# Nanobody variants against a Povalibacter surface antigen

The target was a surface antigen from Povalibacter.

Target sequence: MNTRVLLSALAMSTVLLSSGASAAGLGFLKNSPLYYFTQADMKLMNEAARAVLDAPEPHGQREWKNPKTGYSGKVESLGNFRSADGETCRKLKLWNQAKGIESESVFPVCKTEKGDWQLASGKELTKV

Starting nanobody: QVQLVESGGGLVQAGGSLRLSCAASGRTSSIYEMGWFRQAPGKEREFVAAISRSGGDTYYADSVKGRFTISRDNAKNTVYLQMNSLKPEDTAVYYCAALGIGSDSSGLPNILLYWGQGTQVTVSS

The two are predicted to dock like this:
Amino acid sequence: MNTRVLLSALAMSTVLLSSGASAAGLGFLKNSPLYYFTQADMKLMNEAARAVLDAPEPHGQREWKNPKTGYSGKVESLGNFRSADGETCRKLKLWNQAKGIESESVFPVCKTEKGDWQLASGKELTKV
Amino acid sequence: QVQLVESGGGLVQAGGSLRLSCAASGRTSSIYEMGWFRQAPGKEREFVAAISRSGGDTYYADSVKGRFTISRDNAKNTVYLQMNSLKPEDTAVYYCAALGIGSDSSGLPNILLYWGQGTQVTVSS
């Protein structure tokens, strides 16, 4: 099996496969723990993402857990990158779990001139 | 903020086809992935299909593979679900969903899941 288009996506209904370029994964919405997250879970996840992006170290990480729901996750920066336009970028790896379902996804984000982080999907990013 | 509006639902005989549309408006540049879920009476909402922002990656529930096709028109910020060979088991309210990665007022990332209001699909036998 293979497994290397996405980092381990455990506990989603196991759909792995193939040998396509980037088409082998489950996506973010299919069997996503986010479907079950309450507003409090979403807030904890977003606070962890913000802490990782605010931190100066290029490989920061932060776990979160909601004791009320039992749901949890982890956010990790996979380093500093630069876009072809010169933007400062990071790739965030998010792992989340709820109700026996886990997912793991990588989101490239770049900082605009105004200071906002925006999705950088489809941009070519070079590791710094 | 992102708003999602579905259209294209209706009544159709088994074996027929429908095309659903989901138009996104607002801060659509923040959308990472869009897709469709459905909920039949008395059942939990279930995943149907999703498509990445670039359109290069598509995902389907096993129950609809080969019959349903998701696509997008980026100029219109609209995602389509072409549903062919419809079965009575496809009867449900169909909801559009979008995963967005925008910024809060402080400029930091904010991951959000948006939902439309739903459109009814009824497949008669």
């Amino acid at each position: 099996m293979n497994t290397r288009v996405l980092l381990s996506a455990l506990a989603m209904s196991t759909v792995l496969l193939s040998s396509g370029a980037s088409a082998a994964g489950l996506g973010f919405l299919k069997n996503s723990p986010l479907y079950y997250f309450t507003q409090a879970d979403m807030k904890l996840m977003n606070e962890a993402a913000r802490a990782v992006l605010d931190a100066p170290e290029p490989h920061g990480q932060r776990e979160w857990k909601n004791p009320k729901t039992g749901y949890s996750g982890k956010v990790e920066s996979l380093g500093n990158f630069r876009s072809a336009d010169g933007e400062t970028c990071r790739k965030l790896k998010l792992w989340n779990q709820a109700k026996g379902i886990e997912s793991e996804s990588v989101f490239p984000v770049c900082k605009t001139e105004k200071g906002d982080w925006q999705l950088a999907s489809g941009k070519e990013l070079t590791k710094v | 903020q992102v708003q999602l509006v579905e259209s294209g639902g209706g009544l159709v005989q088994a074996g027929g086809s429908l095309r659903l549309s989901c138009a996104a408006s607002g801060r659509t540049s923040s959308i990472y992935e869009m897709g469709w879920f459905r909920q039949a009476p008395g059942k939990e909402r279930e995943f149907v299909a999703a498509i990445s922002r670039s359109g290069g990656d598509t995902y389907y529930a096993d129950s609809v593979k080969g019959r349903f096709t998701i696509s997008r028109d980026n100029a219109k910020n609209t995602v389509y679900l072409q549903m062919n060979s419809l079965k009575p088991e496809d009867t449900a309210v169909y909801y559009c969903a979008a995963l967005g990665i925008g910024s809060d007022s402080s400029g930091l990332p904010n991951i959000l899941l948006y939902w439309g209001q739903g459109t009814q699909v009824t497949v008669s036998s």

All structures, and all judgments of how a change affected binding, were computed rather than measured.

## CDR1 and the base of CDR3

The first variant carried M34Y in CDR1, where the methionine only grazed target L29. Predicted binding was about the same, so the starting design remained the parent. The tyrosine also just grazed L29, and binder L113 lost its contact with target L34. The larger ring apparently found nothing more to grip.

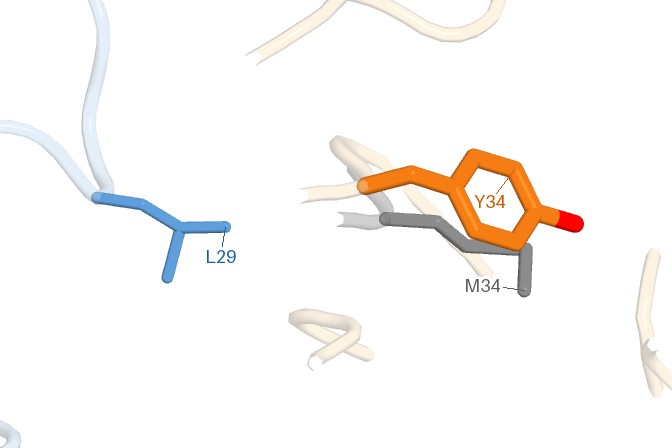
M34Y beside target L29, with the old side chain in gray, the new one in orange and the target in blue. Each close-up shows one of several predicted models, with close polar atoms joined by dashes; some don't hold up in repeat predictions, and the text doesn't count them.

L99A shortened a CDR3 leucine that rested against target F28 and F107. By the model, this variant was less likely to bind, and it was dropped. It could not be placed reliably on the target, but a lone methyl group was probably too small to fill the space beside the two rings.

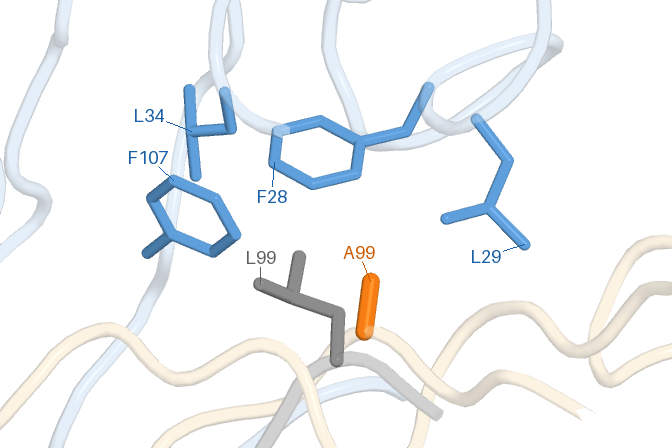
L99A with target F28, L29, L34 and F107.

In CDR1, E33D took one methylene from a glutamate that lay along target G27, F28 and L29 and hydrogen-bonded to the backbone of the latter two. The change was predicted to destabilize the complex and was not kept. The aspartate merely brushed target L26 and F28, and the binder shifted, making some new contacts while its F37 and F47 left target L29. With the charge unchanged, the likely problem was too short a reach to the target backbone.

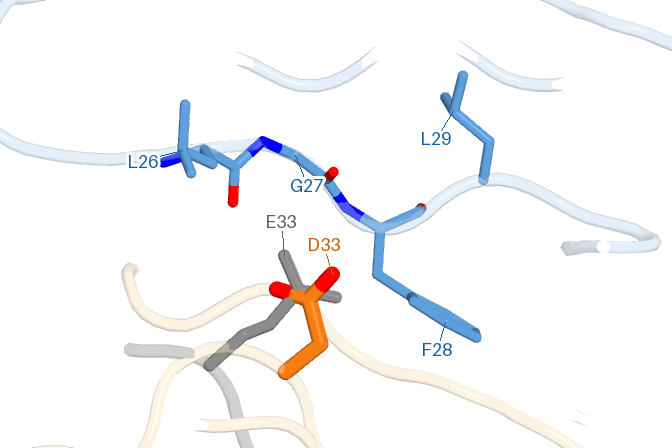
E33D with target L26, G27, F28 and L29.

## CDR3 against the target's helices and strands

Binder I111, in CDR3, packed against target M45 and L94, and its backbone hydrogen-bonded to target N46. The change I111T made binding far less likely in the model and was discarded. No dependable pose emerged. Threonine is branched like isoleucine but smaller and more polar, which presumably suited these hydrophobic neighbors poorly.

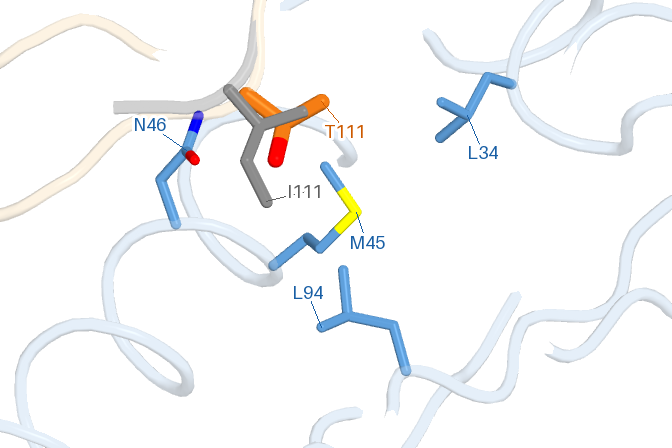
I111T, laid onto the parent's pose, with target L34, M45, N46 and L94.

D104G removed a CDR3 side chain that formed a salt bridge with target R50. The predicted complex was less stable, so the aspartate stayed. The variant's placement was uncertain. Losing the charge pair was a plausible cause, though glycine may also have loosened the loop.

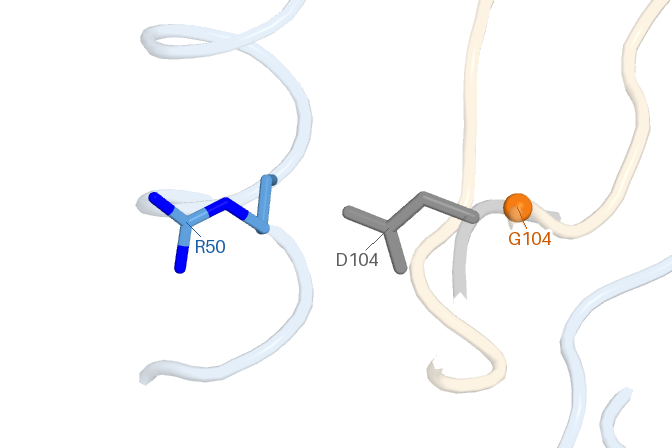
D104G with target R50.

L99F put an aromatic ring in place of the binder leucine that touched target F28 and F107. This was predicted to stabilize the complex, and the variant became the parent. F99 kept both contacts and also reached target L29, while several contacts elsewhere rearranged. Taken with L99A, the result suggested that this aromatic patch rewarded hydrophobic bulk.

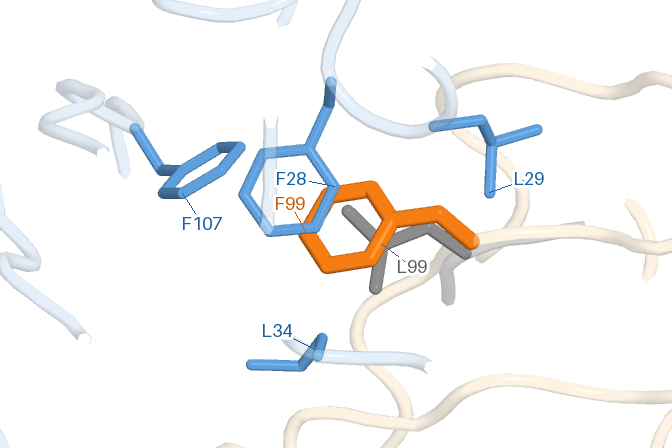
L99F with target F28, L29, L34 and F107.

Further along CDR3, P109F replaced a proline that sat against target L53 and W117. The model judged the variant more likely to bind, and the change was carried forward with L99F. The phenylalanine kept the proline's partners and added target A49, R50, L92 and V109, while its backbone hydrogen-bonded to R50. Binder S103 gained a backbone-to-backbone hydrogen bond with target W117, although a few contacts lapsed, including that of binder F99 with target L29. The ring probably filled a hydrophobic hollow between helix and strands that proline had only partly occupied.

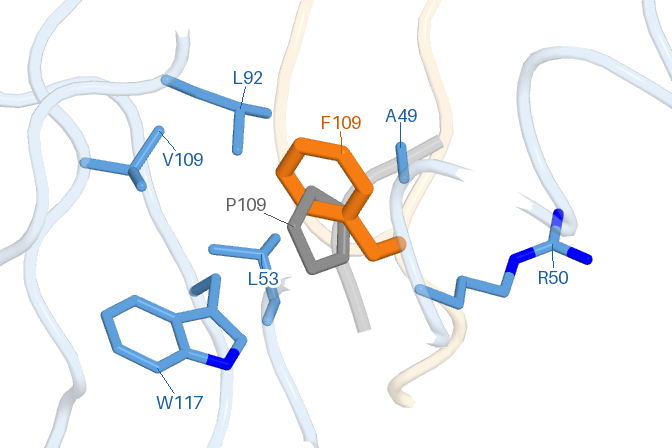
P109F with target A49, R50, L53, L92, V109 and W117.

I111A cut back the binder isoleucine lying against target M45 and L94. A large destabilization was predicted, and the parent was retained. The binder took a different pose, in which the alanine had no consistent contact. Since both alanine and threonine fared badly here, lost hydrophobic volume seemed a better explanation than added polarity alone.

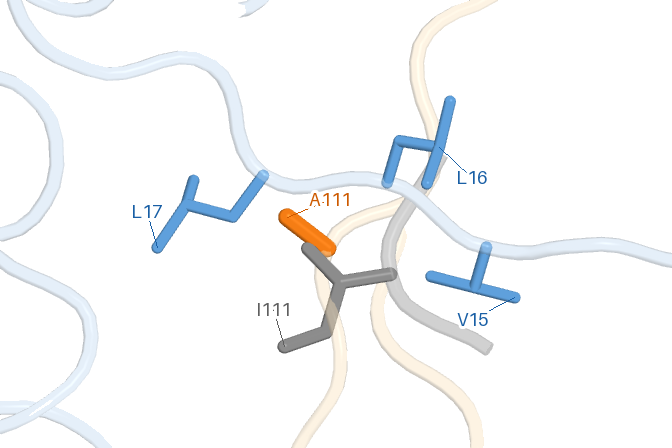
I111A, with the parent laid onto the new pose, beside target V15, L16 and L17.

## CDR3 near target W117 and N46

G102S added a small polar side chain to a CDR3 glycine that lightly touched target W117 and Q118. The variant was less likely to bind, by the model, and was set aside. The serine found no steady partner, and the backbone-to-backbone bond between binder S103 and target W117 disappeared. Glycine allows backbone angles that other residues resist, and the loop may have needed them to make that bond.

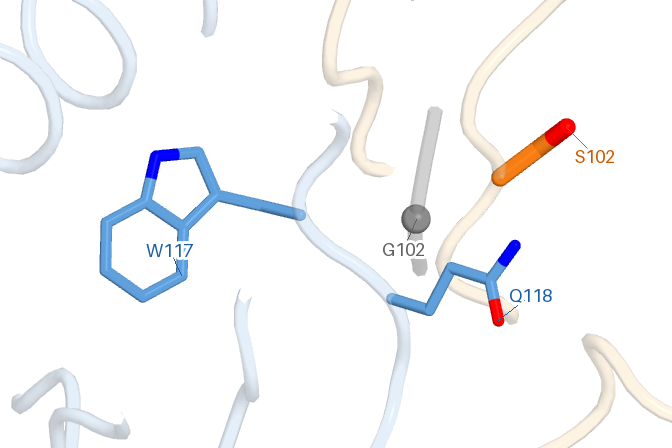
G102S with target W117 and Q118.

G107S made the same substitution at a CDR3 glycine that, in the parent, only skimmed target D116. It was predicted to destabilize the complex greatly and was not adopted. The binder sat differently, with the serine in faint contact with target N46. The glycine's meager contacts did not explain so large an effect, which may instead have come from the shape of the loop.

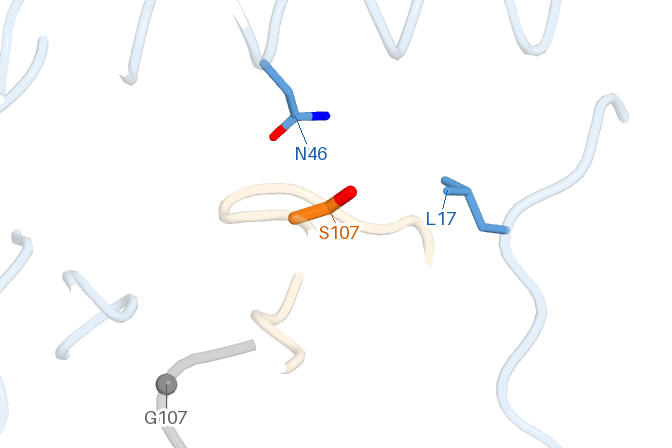
G107S, with the parent laid onto the new pose, beside target L17 and N46.

I111F enlarged the binder side chain facing target M45 and L94. Predicted stability rose, and this variant, now with three changes, became the parent. F111 held both contacts and the backbone hydrogen bond to target N46, and extended to target A49, L92 and F107. Nearby, binder N110 settled against target N46, while binder F109 stopped packing against target R50. The site appeared to be a hydrophobic pocket with more room than isoleucine used, consistent with the results for the two smaller residues.

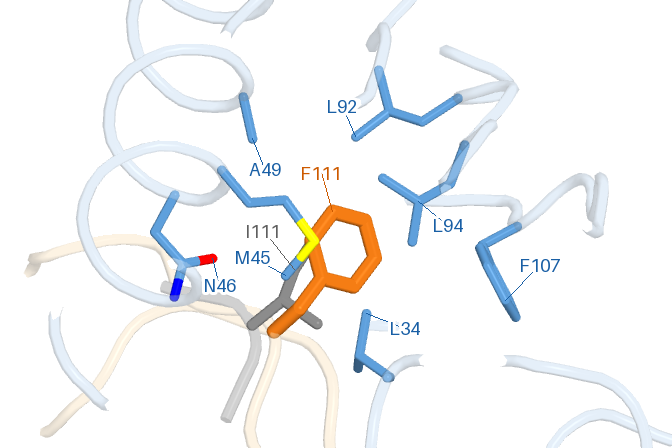
I111F with target L34, M45, N46, A49, L92, L94 and F107.

G102N placed an amide on the binder glycine that brushed target W117 and Q118. Binding became less likely in the model, so the glycine was kept. Like serine, asparagine made no lasting contact. Binder S103 lost the bonds from its backbone to target W117 and Q118, supporting the idea that a side chain at 102 disturbed its neighbor's alignment.

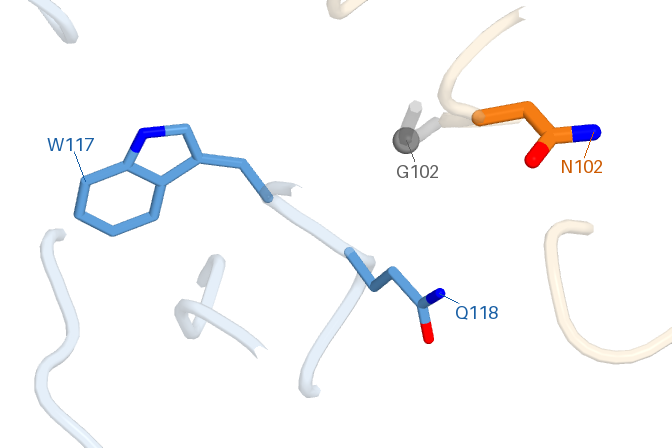
G102N with target W117 and Q118.

## Polar positions across the CDRs

E33L swapped a hydrophobic residue for the CDR1 glutamate that lay on target G27 to L29 and bonded to that loop's backbone. The model rated this variant far less likely to bind, and it was dropped. The pose changed, and the leucine packed only against target F28. Leucine's side chain cannot accept hydrogen bonds, so together with E33D this suggested that both glutamate's carboxylate and its length mattered.

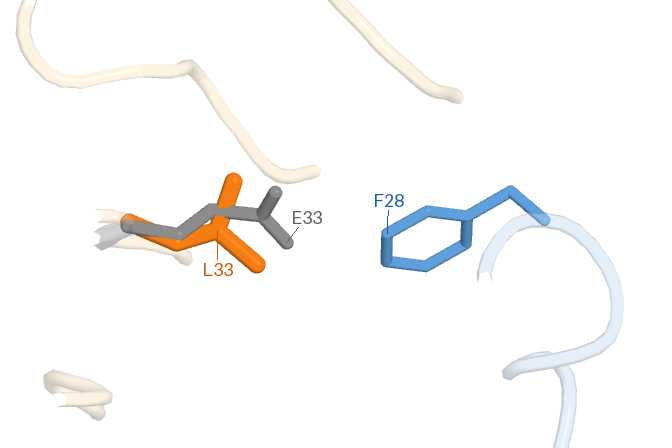
E33L, with the parent laid onto the new pose, beside target F28.

S105L altered a CDR3 serine that had no consistent contact with the target. The predicted stability of the complex was essentially unchanged, and the parent stood. The leucine found no partner either, probably because the position lay clear of the target's surface.

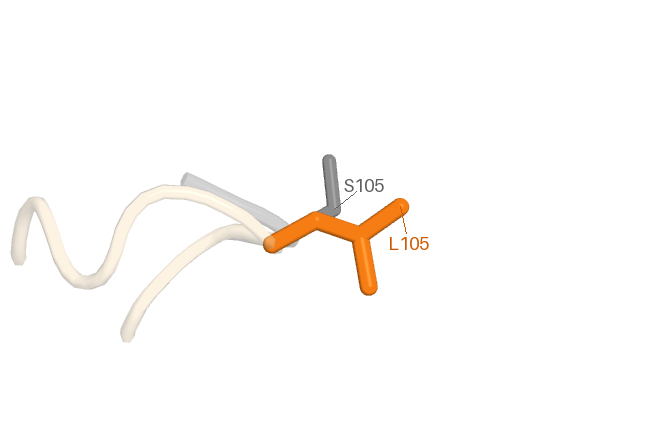
S105L, with no target residue near enough to be drawn.

In CDR2, R53T replaced an arginine in marginal contact with target S121. By the model, the variant was about as likely to bind as the parent, and it was not carried forward. The threonine made no steady contact, and the arginine's charge and length had apparently contributed little.

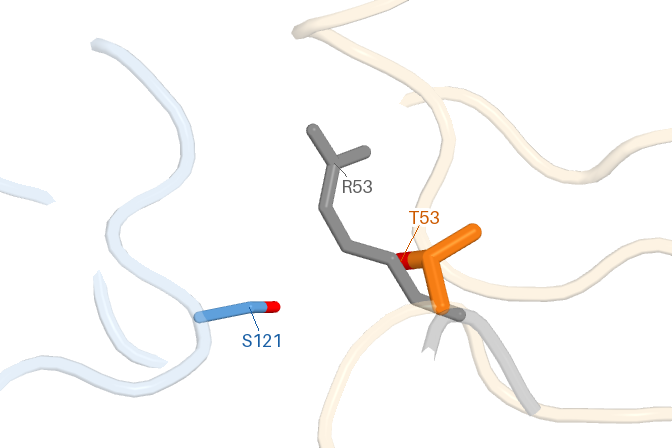
R53T with target S121.

## The whole interface

The best design combined L99F, P109F and I111F, all in CDR3. It was predicted to be far more likely to bind than the starting nanobody, and its interface was modelled with confidence.

Final nanobody: QVQLVESGGGLVQAGGSLRLSCAASGRTSSIYEMGWFRQAPGKEREFVAAISRSGGDTYYADSVKGRFTISRDNAKNTVYLQMNSLKPEDTAVYYCAAFGIGSDSSGLFNFLLYWGQGTQVTVSS

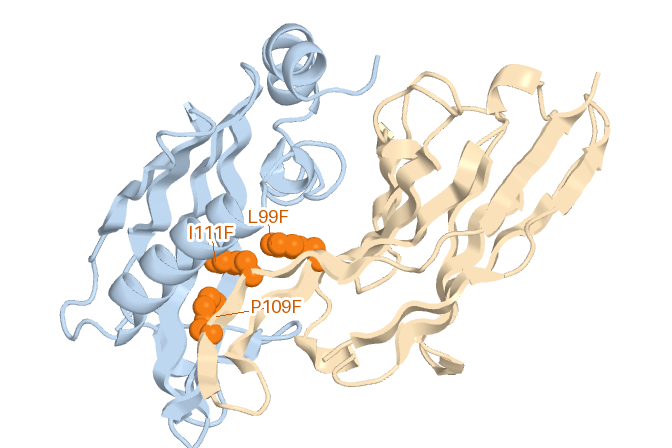
The final complex, with the target in pale blue, the binder in pale orange and the side chains changed by L99F, P109F and I111F as orange spheres.

The predictions favored large hydrophobic side chains at three binder positions, each improved separately by phenylalanine. In the final complex, F99 lay against target F28, L34 and F107. Binder F109 met target A49, L53, L92, V109 and W117, and binder F111 met target M45, A49, L92, L94 and F107. Bulk helped where a residue already faced hydrophobic target surface, but brought no predicted gain at binder positions 34 and 105, which had little or no contact.

Around this core, the model favored glutamate at binder position 33, to reach the backbone of target F28 and L29. It preferred aspartate to glycine at 104, although the salt bridge to target R50 was not among the final contacts. Binder Y32, F37, F47, Y59 and I101 supplied further packing but were never varied.

For this target, the predictions favored keeping the glycines at binder positions 102 and 107, despite their sparse contacts, and avoiding smaller side chains at 99 and 111 or a shorter or nonpolar one at 33.